# Side-chain replacements in an antibody Fv against an Opitutaceae response regulator

The target is a two-component system response regulator from Opitutaceae, possibly a single domain: MILYVEDEPDDAFFMARAFKQVAGAPPLRVLVDGELAVGYLEGRPPYSDRAEHPLPRVLLLDLNLPRRSGFEVLEWIRRQPHLQQLPVVVFSSSGRTDDRDRATALGVRRYIQKPTSGLGFVQVARELCGLVA

The starting Fv, numbered sequentially along each chain, is: VH: DVQLQESGPSLVKPSQTLSLTCSVTGDSITNVRWSWIRKFPGNRLEYMGFVSFEDITYYNPSLKSRISITRDTSKNQYYLDLNSVTTEDTATYYCANGLLEYWGQGTLVTVSA VL: DIVLTQSPATLSVTPGNSVSLSCRASQSVSELLHWYQQKSHESPRLLIKYASQLDSGIPSRFSGSGSGTDFTLSINSVETEDFGMYFCQQLRSVPFTFGGGTKLEIK

Predicted structure:
């Protein structure tokens, strides 16, 4: 399962469509803000049943999130011993060098700048499926 | 119980390539990030870069295109190549894990004619 | 690059006394700062993770505090094995950068 943290409905919609076009794609779950992401990863109610709410194989994380930013989620993850093996992929419209350098310092697996096309989203979905394999 | 050990030449001539090996024991290098750091005379530390799974790399812009960090997962080793060295590259070179929690013992490399 | 300024450059202390070492960042690094000890002819040893978390096996006389731009490493009742160099390092952004160090020496 891939957990996608994204507050922009259009981007979540395009990613969900892209996953349907990739054969063998894992399930995609979407959370709409950073506090929900921390709650899910920590196993707080309603996410405490890990059979129903498994830890993801990959976290796909937007940097611009309400309540808790993507960087604040990353900083929190780095302090959680049980999450140190979780691959995190930043998926952001930002091309700023500072954002890439901060994400890199926080140990992200990849930094993917959001594409401007549906075909670009399909390519990202394929890349993410390769990380799960 | 991760252990890192640097190996390579202690003397390199200017304009040549400095090549070092880090041997890792106690864990596989395949799915984690591995770093190189150097310490100049006068106690200045410089982060050089890393190699990670799928050969993803980061290089300090201060080293520009002179640096290459590679790995061989079958030998559980990763490598530093620094080309076109000058006397200013004389330093103790350390390998370390990606968050710099575990360091090798360091190897002094002197660059002189 | 994020500049880390350590002070003092040298600190002379009699064993048994307590000391504090300072690290100041040129911009906020939140809590993303490590402290290392390096004795002569040894590699750096991680003491404090994320500003305040004592690394495994490090004596409890070491502690770290601070957030943002101002950080402190404290050594309560310095022992003879504590003499050497101390470095801070930020993890907010690559390239990772280190302070210039504080030399802790016997008075």
């Amino acid at each position: 399962m891939i957990l996608y943290v994204e507050d922009e409905p259009d981007d979540a919609f395009f990613m969900a469509r892209a996953f349907k076009q990739v054969a063998g794609a894992p399930p995609l779950r979407v959370l709409v803000d950073g506090e929900l992401a921390v709650g899910y990863l920590e196993g707080r109610p309603p996410y405490s049943d890990r059979a129903e709410h498994p830890l993801p194989r990959v976290l796909l994380l937007d940097l611009n999130l309400p309540r808790r930013s993507g960087f604040e989620v990353l900083e929190w993850i780095r302090r959680q011993p049980h999450l140190q093996q979780l691959p995190v992929v930043v998926f952001s419209s930002s091309g700023r060098t500072d954002d890439r350098d901060r994400a890199t310092a926080l140990g992200v697996r990849r930094y993917i700048q959001k594409p401007t096309s549906g075909l670009g989203f399909v390519q990202v979905a394929r890349e993410l499926c390769g990380l799960v394999a | 119980d991760v252990q890192l050990q640097e190996s390579g030449p202690s003397l390199v001539k200017p304009s040549q390539t400095l090549s070092l090996t880090c041997s890792v024991t106690g864990d596989s290098i395949t799915n984690v990030r591995w770093s190189w750091i150097r310490k100049f005379p006068g106690n200045r530390l410089e982060y050089m870069g890393f190699v990670s799974f799928e050969d993803i790399t980061y290089y300090n812009p201060s080293l520009k295109s002179r640096i290459s960090i590679t790995r061989d997962t079958s030998k559980n080793q990763y490598y530093l190549d620094l080309n076109s060295v000058t006397t200013e590259d004389t330093a103790t070179y350390y390998c370390a894990n990606g968050l710099l929690e575990y360091w090798g013992q360091g190897t002094l490399v002197t660059v002189s004619a | 690059d994020i500049v880390l300024t350590q002070s003092p450059a040298t600190l002379s202390v009699t064993p048994g006394n307590s000391v504090s070492l300072s690290c100041r960042a040129s911009q906020s690094v939140s809590e993303l700062l490590h402290w290392y000890q390096q004795k002569s002819h040894e590699s750096p040893r991680l003491l404090i993770k994320y500003a305040s978390q004592l690394d495994s096996g490090i004596p409890s006389r070491f502690s770290g505090s601070g957030s943002g731009t101002d950080f402190t490493l404290s050594i309560n009742s310095v022992e003879t094995e504590d003499f050497g160099m101390y470095f801070c390092q930020q993890l907010r952004s690559v390239p990772f950068t280190f302070g210039g160090g504080t030399k802790l020496e016997i008075k």

All structures and changes in binding are computed, not measured.

## 1. VH Ile56→Val and VL Ser93→Pro

VH Ile56 (CDR-H2) grazes target Arg109 and Arg110, and VL Ser93 (CDR-L3) rests against target Asp101. The double mutant is predicted to be a large regression from the starting design. No reliable pose emerges. Proline may distort the loop where VL Val94 makes a backbone hydrogen bond with Asp101, although either replacement could be responsible.

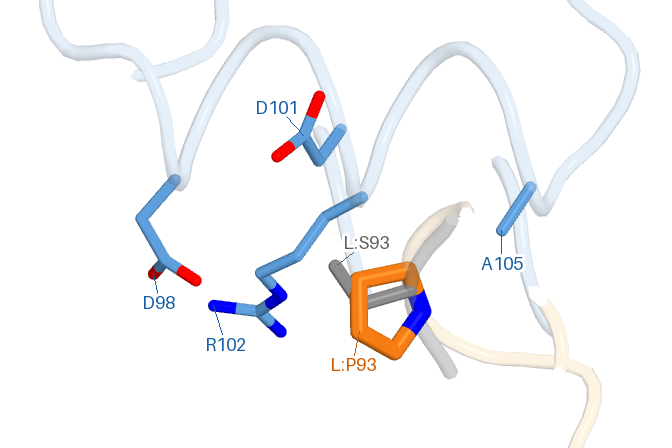
VL Ser93→Pro overlaid on the earlier pose near target Asp101, with the old side chain gray, the new one orange and target residues blue. Each close-up shows one of several predicted models, with close polar atoms joined by dashes; the description keeps to bonds found in a majority of the models.

## 2. VH Arg33→Ala

VH Arg33 (CDR-H1) hydrogen-bonds to the backbone of target Thr104. With alanine in its place, predicted binding is greatly diminished. The mutant has no dependable pose, probably because a methyl group offers neither arginine's reach nor its hydrogen-bond donors.

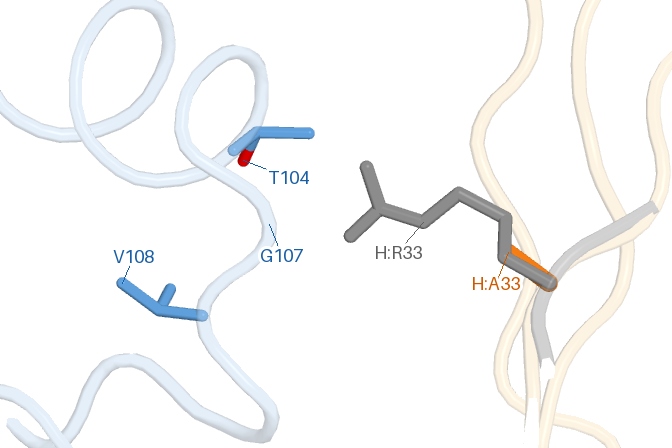
VH Arg33→Ala overlaid on the earlier pose, with target Thr104, Gly107 and Val108.

## 3. VH Phe50→Ile

VH Phe50 (CDR-H2) lies against target Thr104. In modelled binding, the isoleucine mutant is severely impaired. It cannot be placed with confidence, suggesting that hydrophobicity alone is insufficient and that the ring's size or flat shape matters.

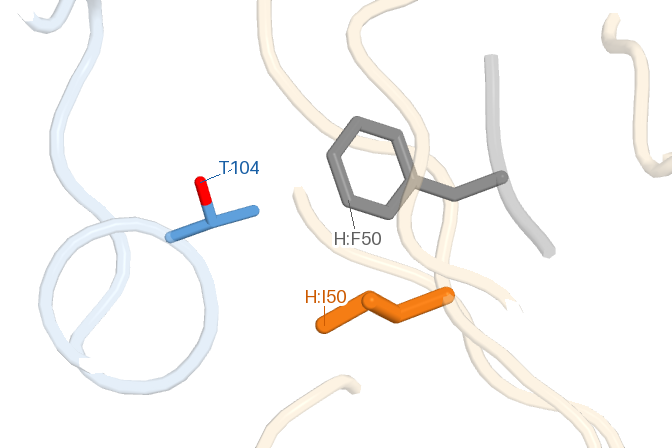
VH Phe50→Ile beside target Thr104.

## 4. VH Ile56→Gln

VH Ile56 makes only marginal contact with target Arg109 and Arg110. With glutamine here, the predicted association improves, and this mutant becomes the running best. The contacts remain marginal and do not explain the gain, though a polar amide may suit these charged neighbors better than a hydrocarbon.

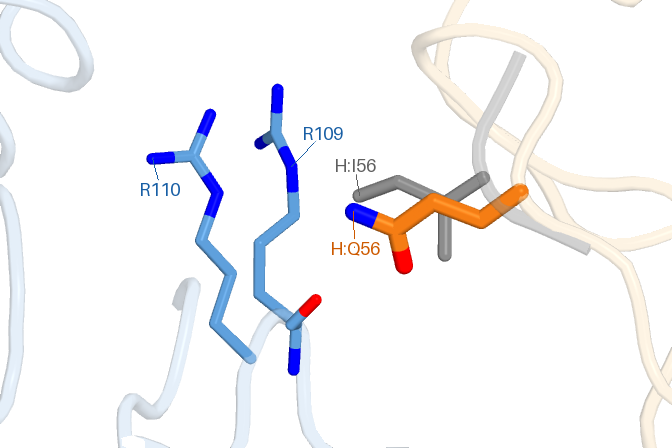
VH Ile56→Gln near target Arg109 and Arg110.

## 5. VH Phe53→Ser and VL Leu32→Thr

VH Phe53 (CDR-H2) leans on target Arg109, while VL Leu32 (CDR-L1) sits against target Glu75 and Leu106. When both become small polar residues, computed affinity falls sharply. No credible pose remains. Lost nonpolar packing is a plausible cause, but the two effects cannot be separated.

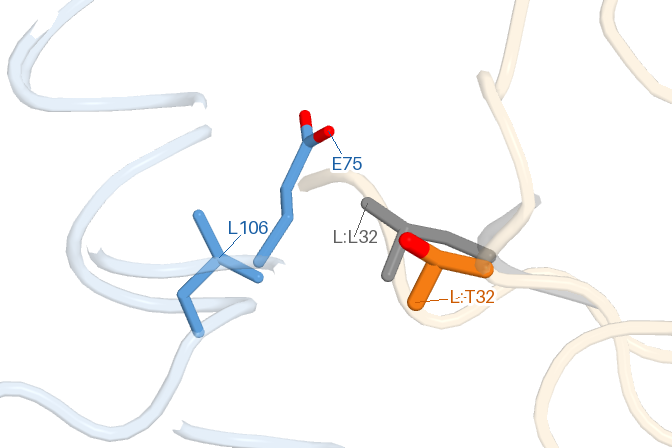
VL Leu32→Thr overlaid on the earlier pose, with target Glu75 and Leu106.

## 6. VH Phe53→Ile and VL Leu91→Ala

VH Phe53 again starts against target Arg109, and VL Leu91 (CDR-L3) brushes target Ala105. This mutant is predicted to be a large improvement on the running best, and both replacements are carried forward.

Ile53 has no persistent target contact, and Ala91 still only brushes Ala105. The gains lie elsewhere: VH Thr30 meets target Gln85, VH Arg33 adds a hydrogen bond to the target Val108 backbone, and VH Glu54 packs against Arg109. Reduced bulk may let neighboring residues settle closer, though neither replacement can be credited alone.

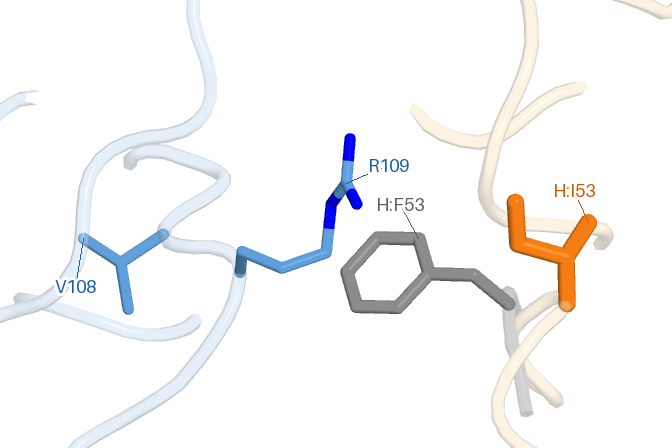
VH Phe53→Ile with target Val108 and Arg109.

## 7. VH Arg33→Ala

VH Arg33 now bonds to the backbones of target Thr104 and Val108 and packs against Thr104 and Gly107. With alanine in this background, predicted binding is diminished.

Ala33 scarcely reaches Thr104, and the pose shifts. VH Val32 moves onto target residues 107–109, but VH Glu54 loses its packing and salt bridge with target Arg109, and VL Leu32 leaves target Leu106. The arginine appears to hold the wider interface in register.

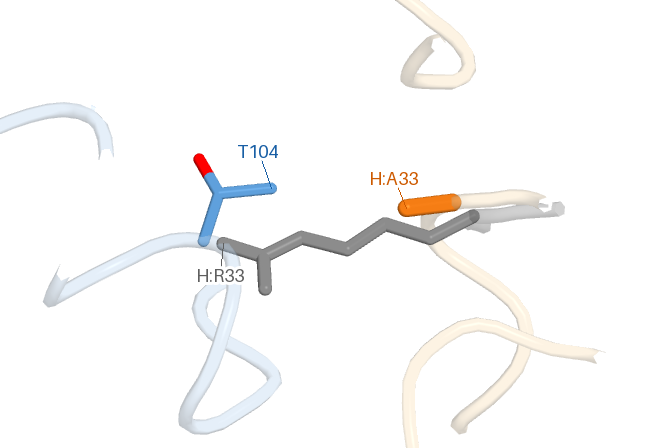
VH Arg33→Ala near target Thr104, with the old binder overlaid on the new pose.

## 8. VH Val32→Lys and VH Glu54→Leu

VH Val32 (CDR-H1) grazes target Arg109, while VH Glu54 (CDR-H2) packs against that residue and forms salt bridges with it and Arg110. Modelled binding of the double mutant is severely impaired. No reliable pose is found. Removing an acid and adding a base beside two arginines probably makes the charge balance unfavorable.

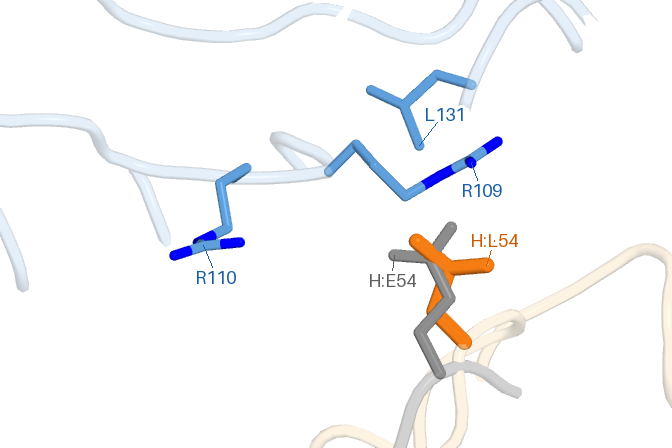
VH Glu54→Leu with target Arg109, Arg110 and Leu131.

## 9. VH Leu99→Thr and VL Ser93→Ala

VH Leu99 (CDR-H3) lightly touches target Gln84, and VL Ser93 now only skims target Asp101, Arg102 and Ala105. With both replacements, the predicted association roughly holds, and neither is kept. Thr99 makes no lasting contact, while Ala93 rests on Asp101. Both original side chains seem to contribute little, unless the effects cancel.

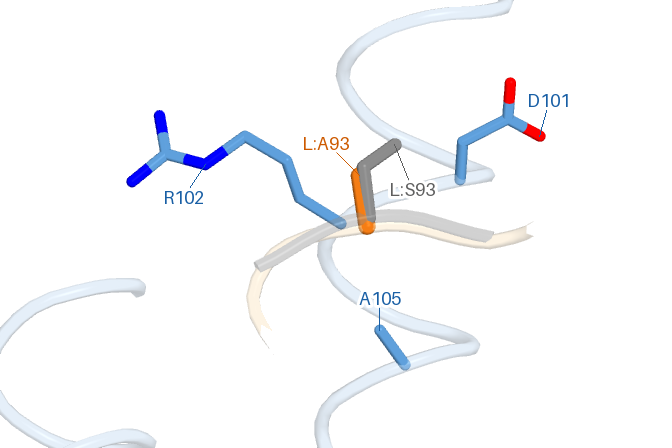
VL Ser93→Ala with target Asp101, Arg102 and Ala105.

## 10. VL Gln53→Glu

VL Gln53 (CDR-L2) lies at the fringe of target Arg79. On conversion to glutamate, computed affinity stays about level, and the running best stands. Glu53 remains peripheral, perhaps too distant to pair with the arginine. A salt bridge appears between VL Arg92 and target Asp98, without evident net benefit.

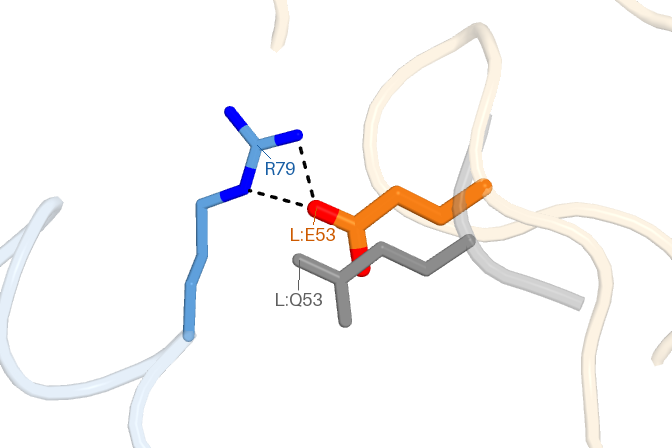
VL Gln53→Glu near target Arg79.

## 11. VH Val32→Asp and VH Glu54→Leu

The replaced residues are again VH Val32, at the edge of target Arg109, and VH Glu54, paired with Arg109 and Arg110. The mutant is predicted to be a large regression from the running best.

The binder moves, placing Asp32 on target Phe13 and Leu54 on target Ala16 and Leu28. VH Thr30 leaves target Gln85, and VH Arg33 loses its bond to target Thr104. Failure with either charge at position 32 points toward the shared loss of Glu54, although Val32 may itself tolerate neither charge.

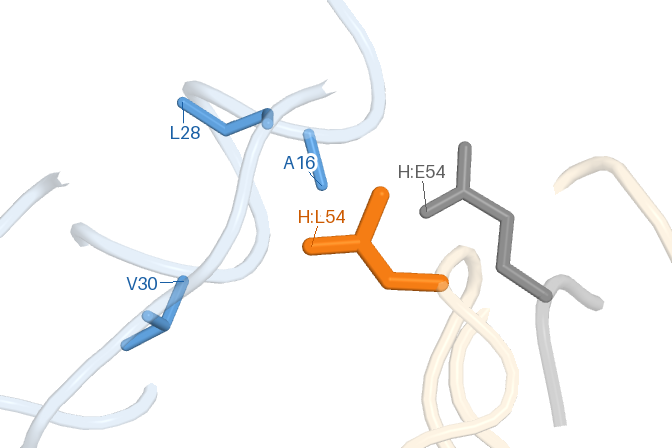
VH Glu54→Leu with target Ala16, Leu28 and Val30, the old binder overlaid on the new pose.

## 12. VH Ile29→Gly and VH Arg33→Phe

VH Ile29 (CDR-H1) brushes target Gln85, and VH Arg33 bonds to the backbones of target Thr104 and Val108. In the presence of both replacements, predicted binding is diminished.

Gly29 has no stable contact, and Phe33 lies on target Thr104 and Ala105 in a shifted pose. VH Val32 and Gln56 gain contacts, while VH Thr30, VH Glu54 and VL Leu32 lose packing. Bulk probably cannot substitute for arginine's hydrogen bonds, though glycine may also loosen the loop.

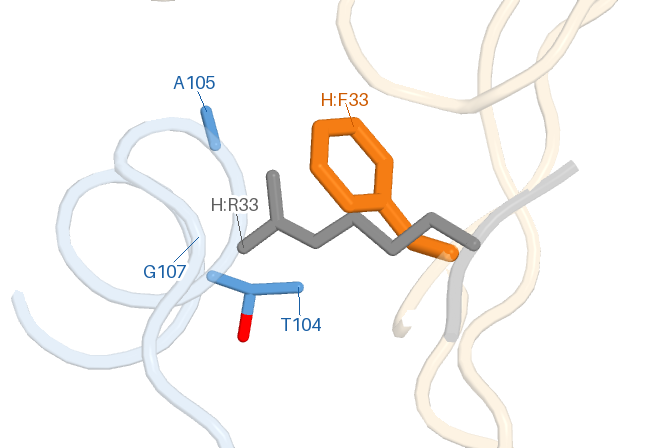
VH Arg33→Phe with target Thr104, Ala105 and Gly107, the old binder overlaid on the new pose.

## 13. VL Val29→Ile and VL Arg92→Tyr

VL Val29 (CDR-L1) has no regular target contact, while VL Arg92 (CDR-L3) presses against target Arg102, bringing like charges together. Modelled binding of this mutant is improved, and it becomes the running best.

Ile29 stays clear of the target, whereas Tyr92 keeps the packing and adds a hydrogen bond to Arg102. Relief of repulsion is the likeliest explanation, although an indirect effect of Ile29 is not excluded.

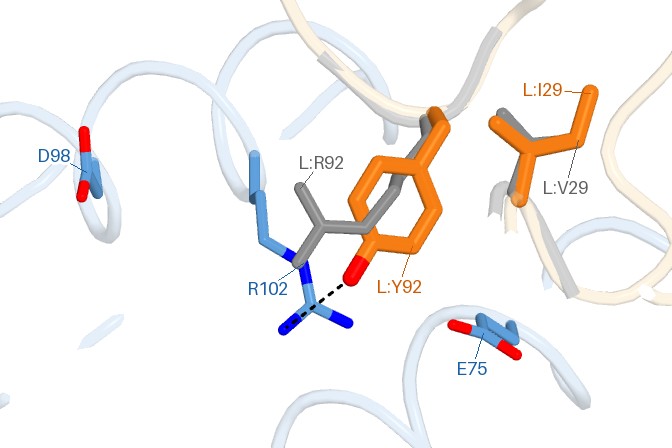
VL Arg92→Tyr and VL Val29→Ile with target Glu75, Asp98 and Arg102.

## 14. VL Leu32→Tyr

VL Leu32 packs against target Glu75 and Leu106. With tyrosine here, the predicted association deteriorates greatly, and the replacement is dropped.

Tyr32 touches the same residues and VH Gln56 gains packing on target Arg110, but VL Ser30 loses its hydrogen bond to Glu75 and VL Tyr50 leaves target Arg78. The larger ring may wedge these neighbors away.

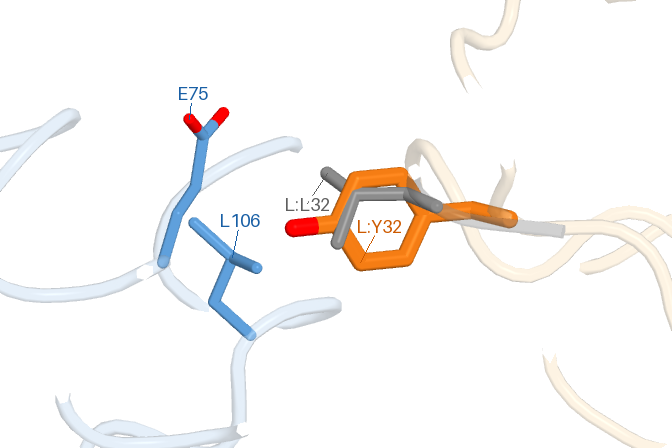
VL Leu32→Tyr with target Glu75 and Leu106.

## What the predictions favor

The best design overall is mutant 13, predicted to bind far better than the start. It carries VH Phe53→Ile, VH Ile56→Gln, VL Val29→Ile, VL Leu91→Ala and VL Arg92→Tyr: VH: DVQLQESGPSLVKPSQTLSLTCSVTGDSITNVRWSWIRKFPGNRLEYMGFVSIEDQTYYNPSLKSRISITRDTSKNQYYLDLNSVTTEDTATYYCANGLLEYWGQGTLVTVSA VL: DIVLTQSPATLSVTPGNSVSLSCRASQSISELLHWYQQKSHESPRLLIKYASQLDSGIPSRFSGSGSGTDFTLSINSVETEDFGMYFCQQAYSVPFTFGGGTKLEIK

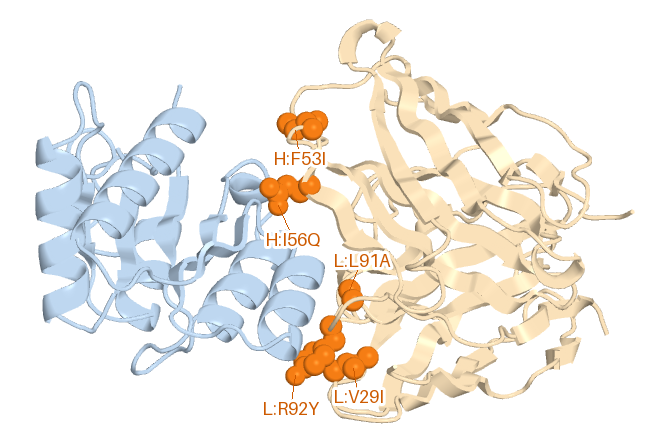
The final complex, with the target pale blue, the binder pale orange and the changed side chains as orange spheres.

The modelled interface centers on target residues 101–110. There the predictions favor arginine at VH 33 for the Thr104 and Val108 backbones, an aromatic ring at VH 50 against Thr104, and an acid at VH 54 facing Arg109 and Arg110, with a polar neighbor at VH 56. In VL, they favor a neutral, hydrogen-bonding ring at position 92 beside target Arg102 and a leucine-sized hydrophobe at position 32 against target Glu75 and Leu106. VL Ser30, Tyr50, Val94 and Phe96 and VH Thr30 supply further contacts but remain untested.

Reduced bulk at VH 53 and VL 91 is favored as a pair. The predictions argue against removing VH Arg33 or Phe50, enlarging VL Leu32 and, less certainly because other replacements accompany them, losing VH Glu54, placing proline at VL 93 or setting positive charge against the target's arginines.